Side-chain choices for a minibinder against a DUF7079 protein

The site on this DUF7079 domain-containing protein from Hypocreales poses a mixed chemical problem. Its helices present mostly nonpolar side chains, while the neighbouring loops carry acids and amides, so a binder has to cover an oily surface without leaving polar groups short of partners. Every structure and every effect on binding described here comes from computation, not experiment.

Target sequence: MSNTEPLTEAEKEACICLSTLFLDSEMTSAKIATMAQSLHRLRLPVQQLDNMLRHELFPILYPNLINPAGVWDGFDETDLIARVNDRRAHPQNLLQTLGNNVAWVMLRSSVMSSWARVRETLGQLDRDTSPKRPCSLALDRSSTR

Starting minibinder, 69 residues: PDEPIEGETEEERERRRLKRLLTKIALHTFFHYLYYYLDEIDKNGSIAAILAIIELFKVFGEIMKIILN

Backbone model:
């Protein structure tokens, strides 16, 4: 599913946070916890984060995974945001989609291992802070002022 | 960063670093040519580019066998 709208402020923060999964540096338990807390505060659905990682960030950032001198301390945030917005505005053609899918199959394992740890922690944060599902008040309400 | 593994000799660590470097170079080269031939297919409908992609996967497999020996 293609989103052609510019990144919102929450989405910009999500891109920056998720981009750390592509750095040429070790993903420690402290980094995992910090990422999960930062993403939880953004209130974005986990499925939206999955989609952004798989379909927007991975095609842009996977070359860092195979760069012998890969970026290790952080991507330029302004450049990253501009690249994601540009990708949203200019959907890739079918053959570029195919090439990106090959890259995904061949290169996803380390990113997804770390992301799975983040997702697990994020899910725990959601369960700890989510209220119980309420009854449908629209069906039970007779009247309010 | 390249972290030492417990019990690893200096020679084993350097071999692991070399394998990682060579793997990255092989992957970078592989994707460079993959996208080149995909672009040829898109613009020109090239059957030769399709055959070249098949050969690219075969050559990459042979190279990875050597690297990971």
């Amino acid at each position: 599913m293609s989103n052609t709208e510019p990144l919102t402020e929450a989405e910009k923060e999500a891109c920056i946070c998720l981009s750390t999964l592509f750095l040429d540096s070790e993903m420690t338990s402290a980094k995992i916890a910090t990422m999960a807390q930062s993403l939880h505060r953004l209130r974005l659905p986990v499925q939206q984060l999955d989609n952004m990682l798989r379909h927007e960030l991975f095609p842009i950032l996977y070359p860092n995974l195979i760069n012998p001198a890969g970026v290790w301390d952080g991507f330029d945030e302004t450049d990253l945001i501009a690249r994601v917005n540009d990708r949203r505005a200019h959907p890739q053609n079918l053959l570029q989609t195919l090439g990106n899918n090959v890259a995904w199959v061949m290169l996803r394992s380390s990113v997804m291992s770390s992301w799975a740890r983040v997702r697990e922690t994020l899910g725990q944060l959601d369960r700890d802070t989510s209220p119980k599902r309420p009854c449908s008040l629209a069906l039970d309400r007779s009247s309010t002022r | 960063p390249d972290e030492p593994i417990e019990g690893e000799t200096e020679e084993e660590r350097e071999r692991r670093r070399l394998k990682r470097l060579l793997t990255k170079i092989a992957l970078h080269t592989f994707f460079h040519y993959l996208y080149y031939y995909l672009d040829e297919i898109d613009k020109n409908g090239s059957i030769a580019a399709i055959l070249a992609i098949i050969e690219l996967f075969k050559v990459f497999g042979e190279i990875m066998k050597i690297i990971l020996n």

Each round makes one replacement in the binder and compares the result with the running best, initially the starting design. A replacement is carried forward only if it ranks higher.

Round 1 tries F31Y, which is predicted to be strongly deleterious. In the binder's first helix, F31 lies against target V102, A103, M106 and L107, and with tyrosine the binder cannot be placed reliably on the target. The added hydroxyl probably finds no partner in this nonpolar patch to make up for the water it must shed.

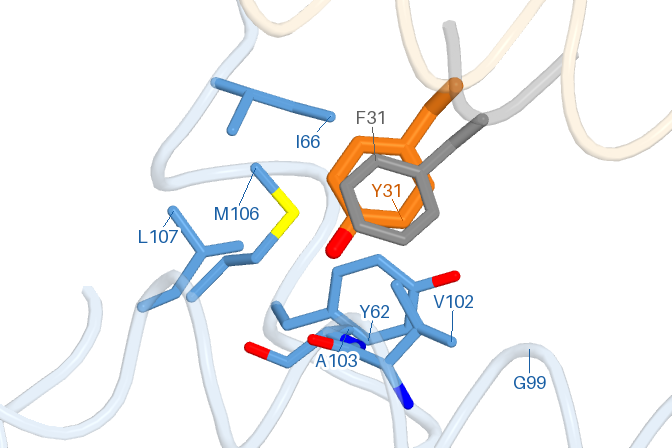
F31Y, with the old side chain in gray, the new one in orange and target residues, including V102, A103, M106 and L107, in blue. The close-ups each come from a single predicted structure, whose polar contacts are dashed; some don't hold up in repeat predictions, and the text doesn't count them.

In round 2, Y35N ranks higher and becomes the running best. Y35, on the first helix, rests against target G99 and hydrogen-bonds to the backbone of G99 and N100 and to the N100 side chain. Asparagine bonds to target Y62 instead, while binder F31 gains contact with target I66 and binder D42 forms a hydrogen bond to target N93. The smaller residue may let the whole helix settle more favorably.

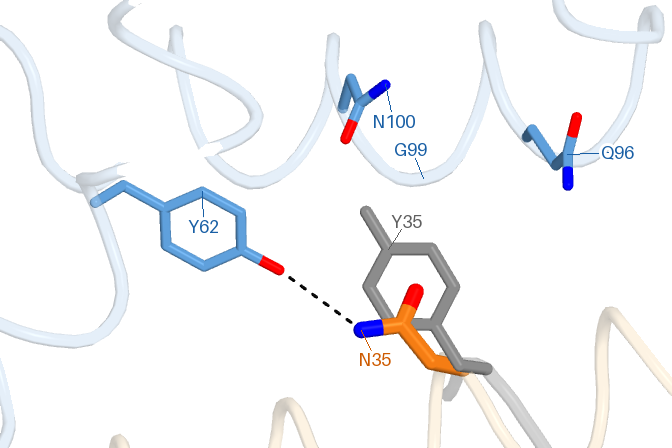
Y35N beside target Y62, Q96, G99 and N100.

D42L, in round 3, ranks far lower. Leucine at this first-helix position still touches target N93 and L95, but cannot make the aspartate's hydrogen bond to N93. Nonpolar contact appears to be a poor substitute for that bond.

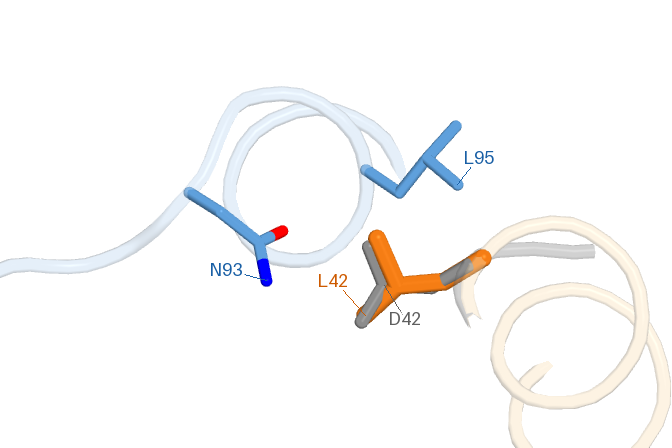
D42L with target N93 and L95.

Round 4 brings L18R, predicted to be neutral. Neither side chain makes a lasting contact with the target from this part of the first helix, which likely explains why the added charge matters little.

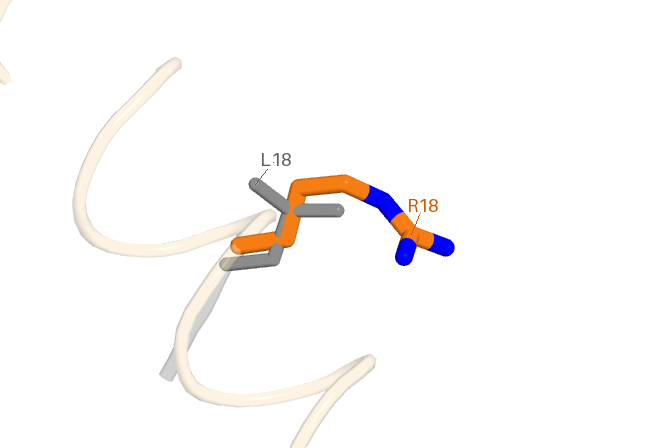
L18R, with no target residue near enough to draw.

With L27I in round 5, the design ranks far lower. L27, on the first helix, spans target I66 and L107, whereas isoleucine reaches only I66. Target I66 also loses contact with binder F31 and meets binder H28 instead. The two isomers are equal in size, so branching next to the backbone seems to be the poorer shape here.

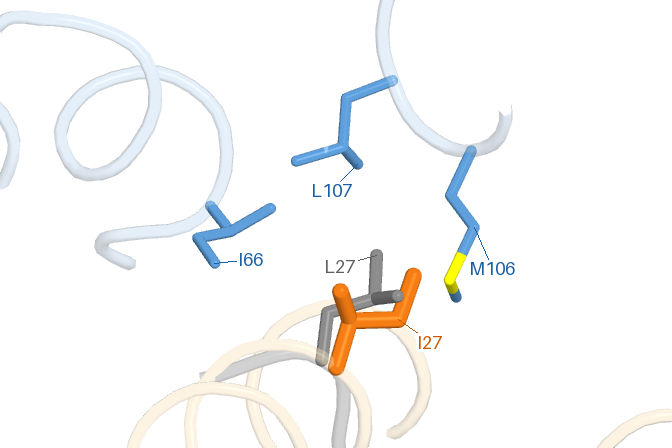
L27I among target I66, M106 and L107.

Round 6, P1A, leaves the ranking about the same. The proline in the binder's opening loop only grazes target S25, so little seems to be lost when alanine makes no regular contact.

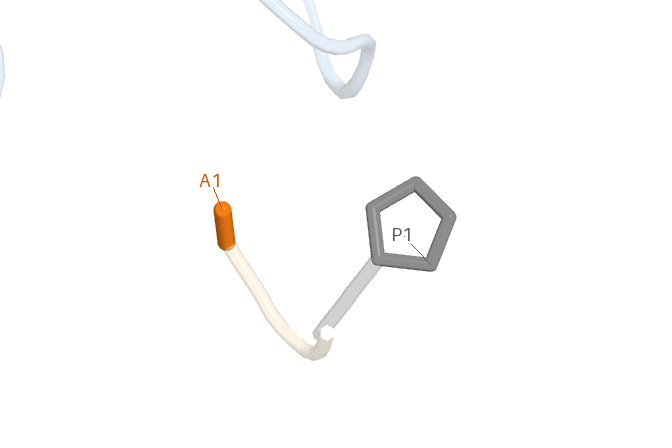
P1A, with the old binder laid onto the new pose and no target residue near enough to draw.

F30I is predicted to be deleterious in round 7. From the first helix, F30 leans on target M106, a contact the shorter isoleucine does not hold. Binder F57 now meets M106, but apparently does not make up for the lost ring against the methionine.

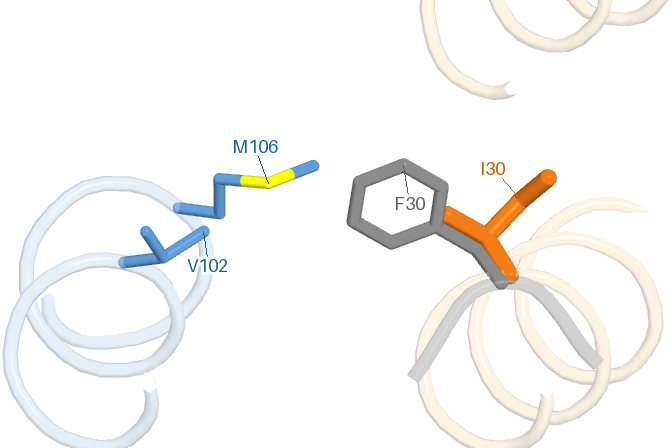
F30I near target V102 and M106.

In round 8, L38A ranks far lower. L38, on the first helix, only brushes target L95, L98 and G99, and alanine actually sits against L95. These contacts do not explain so large a loss.

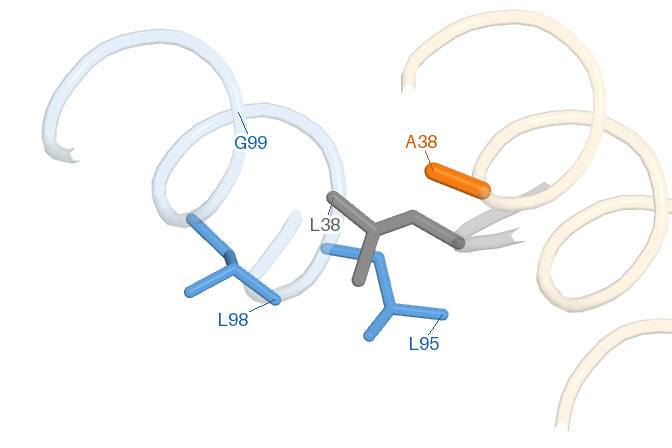
L38A with target L95, L98 and G99.

Round 9 tests L34N, and the prediction is strongly deleterious. The first helix loses its contact between L34 and target V102, though binder P1 settles against target S25. A short polar amide is probably ill suited to covering a valine.

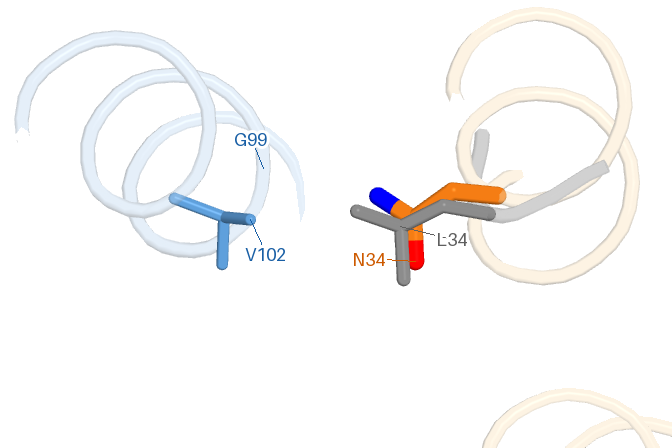
L34N facing target G99 and V102.

D42R ranks lower in round 10. Where aspartate hydrogen-bonds to target N93 and rests on L95, arginine only skims both. As with leucine, the missing bond is a plausible cause, although the penalty is smaller.

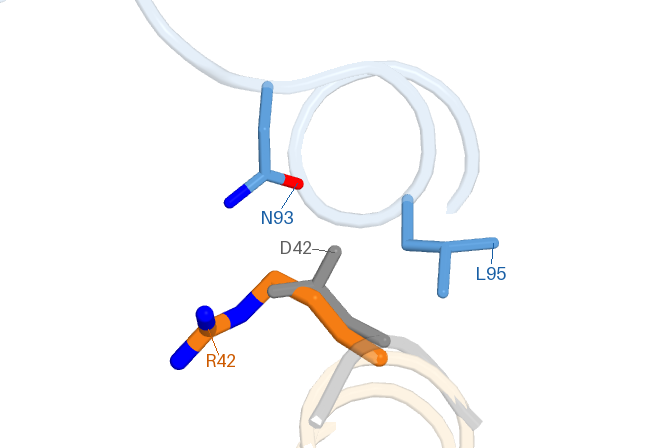
D42R beside target N93 and L95.

For P1F, in round 11, the predicted effect is neutral. Phenylalanine makes fuller contact with target S25 than proline does, and binder H28 picks up target I66. Extra contact does not in itself improve a design.

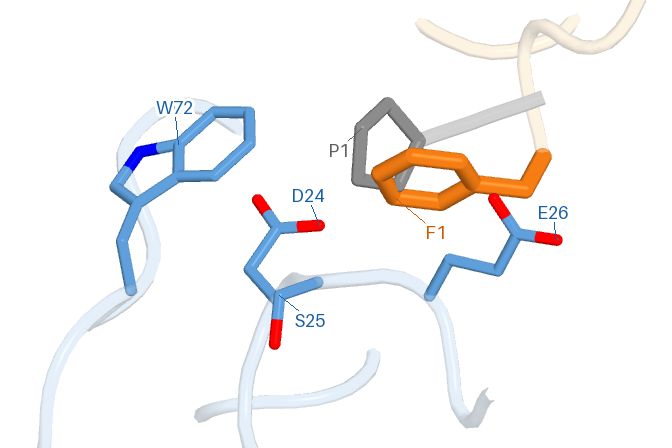
P1F near target D24, S25, E26 and W72, with the old binder laid onto the new pose.

Round 12 makes F31W, which ranks far lower. In the running best, F31 nestles among target Y62, I66, V102, A103, M106 and L107. Tryptophan yields no trustworthy model of the complex. Taken with the tyrosine result, this suggests a pocket that fits a phenyl ring with little room to spare.

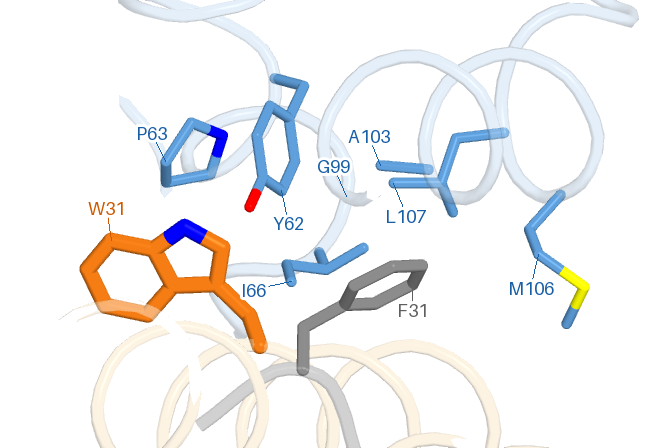
F31W amid target residues including Y62, I66, A103, M106 and L107.

I25R, in round 13, is predicted to be deleterious. Old and new side chains alike reach only the edge of target P68 from the first helix, so the contacts leave this result unexplained.

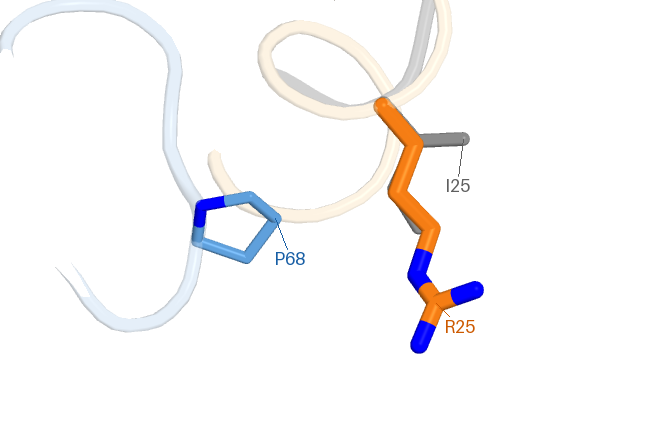
I25R next to target P68.

In round 14, K24R ranks lower. Both side chains, on the first helix, form a salt bridge with target D24 and lie along target I66. Arginine gives up contact with target P68 and hydrogen-bonds to the backbone of target N67, while binder H28 meets I66. Since the charge is unchanged, the slimmer lysine may simply fit this loop better.

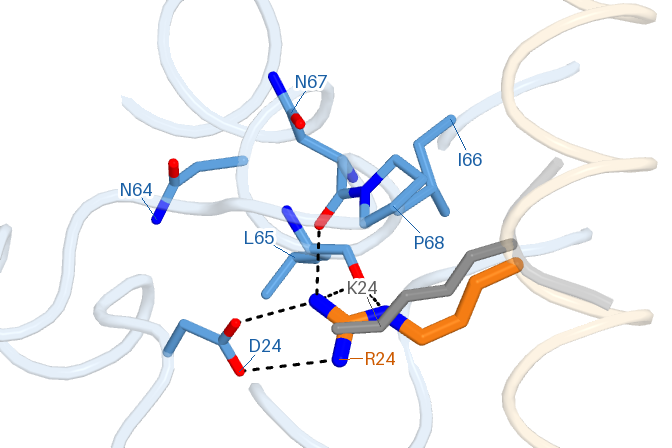
K24R with target residues including D24, I66, N67 and P68.

Round 15, L27G, is predicted to be strongly deleterious. Without a side chain, the position loses target L107 and scarcely reaches target I66. Glycine probably leaves a gap at the interface and may also loosen the helix.

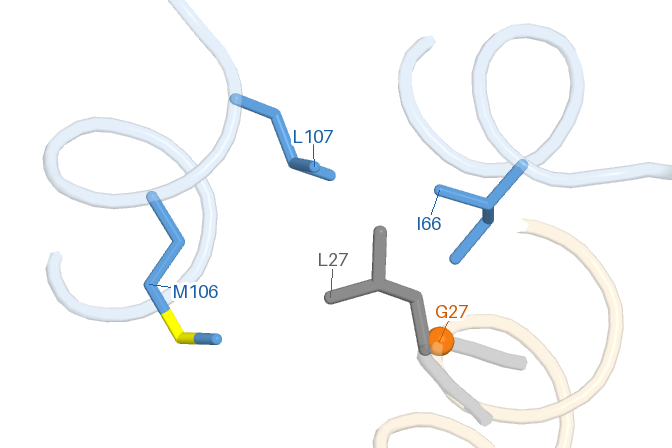
L27G beside target I66, M106 and L107.

L27V ranks far lower in round 16. No dependable binding arrangement emerges, so there are no new contacts to compare. All three replacements here are consistent with a need for leucine's reach and shape to span target I66 and L107.

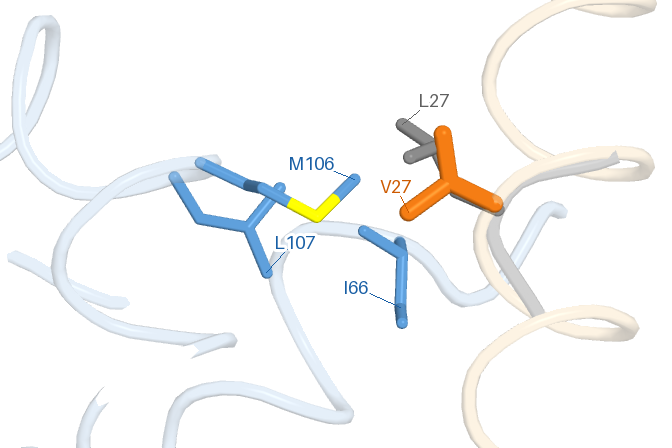
L27V near target I66, M106 and L107.

Round 17 tries L34F, which is predicted to be beneficial and joins Y35N in the running best. Phenylalanine keeps leucine's contact with target V102 and extends to target G99, while binder L38 closes onto target L95. Glycine leaves an open spot on a helix surface, which a broad ring plausibly covers well.

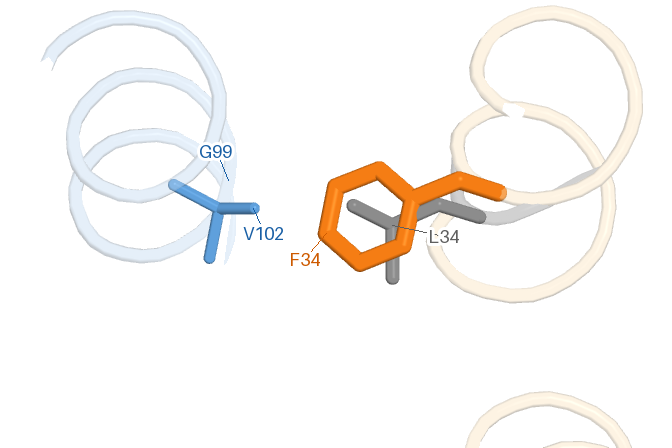
L34F facing target G99 and V102.

With F57L in round 18, the design ranks lower. F57, in the second helix, lightly touches target V102 and M106, and leucine holds neither. The ring may contribute at the rim of the interface or support neighbouring binder side chains, though such faint contacts do not settle the matter.

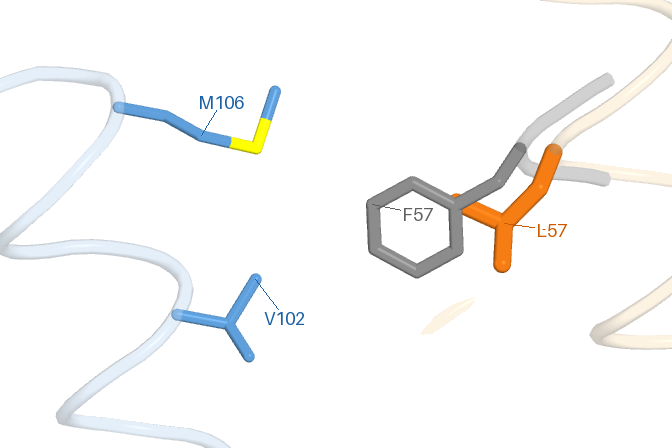
F57L with target V102 and M106.

Round 19 makes I63T, predicted to be neutral. This second-helix position has no persistent contact with the target before or after, consistent with its tolerance of a more polar residue.

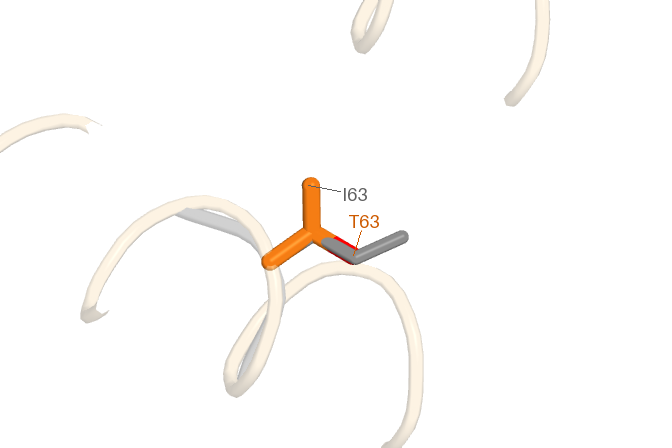
I63T, with no target residue near enough to draw.

The best design overall is L34F+Y35N. It ranks far higher than the start, and its interface is predicted with confidence.

Final sequence: PDEPIEGETEEERERRRLKRLLTKIALHTFFHYFNYYLDEIDKNGSIAAILAIIELFKVFGEIMKIILN

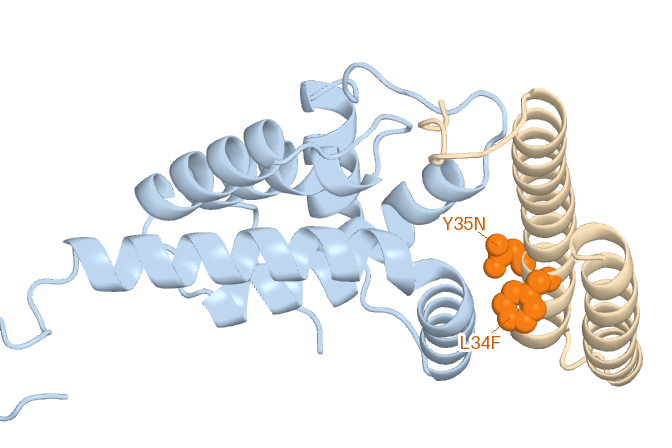
The whole final complex, with the target in pale blue, the binder in pale orange and the side chains that differ from the start as orange spheres.

The predictions favor a binder helix with a closely fitted nonpolar face. At its centre, binder F31 fills the pocket between target Y62, I66, V102, A103, M106 and L107, and binder L27 spans target I66 and L107. Aromatic rings suit binder position 30, against target M106, and position 34, over target G99 and V102. Binder L38 and I41 cover target L95, and the second helix adds F60 against target M106. Along this face, the favored polar pairings are binder K24 with target D24, a compact binder N35 with target Y62, and binder D42 with target N93.

Binder positions 1, 18 and 63 appear indifferent to the replacements tried. The predictions argue against enlarging the binder's F31, putting glycine or a beta-branched residue at 27, trading the rings at 30 or 57 for aliphatic side chains, placing a small polar residue at 34, trimming L38, introducing arginine at 24 or 25, and giving up the hydrogen-bonding aspartate at 42.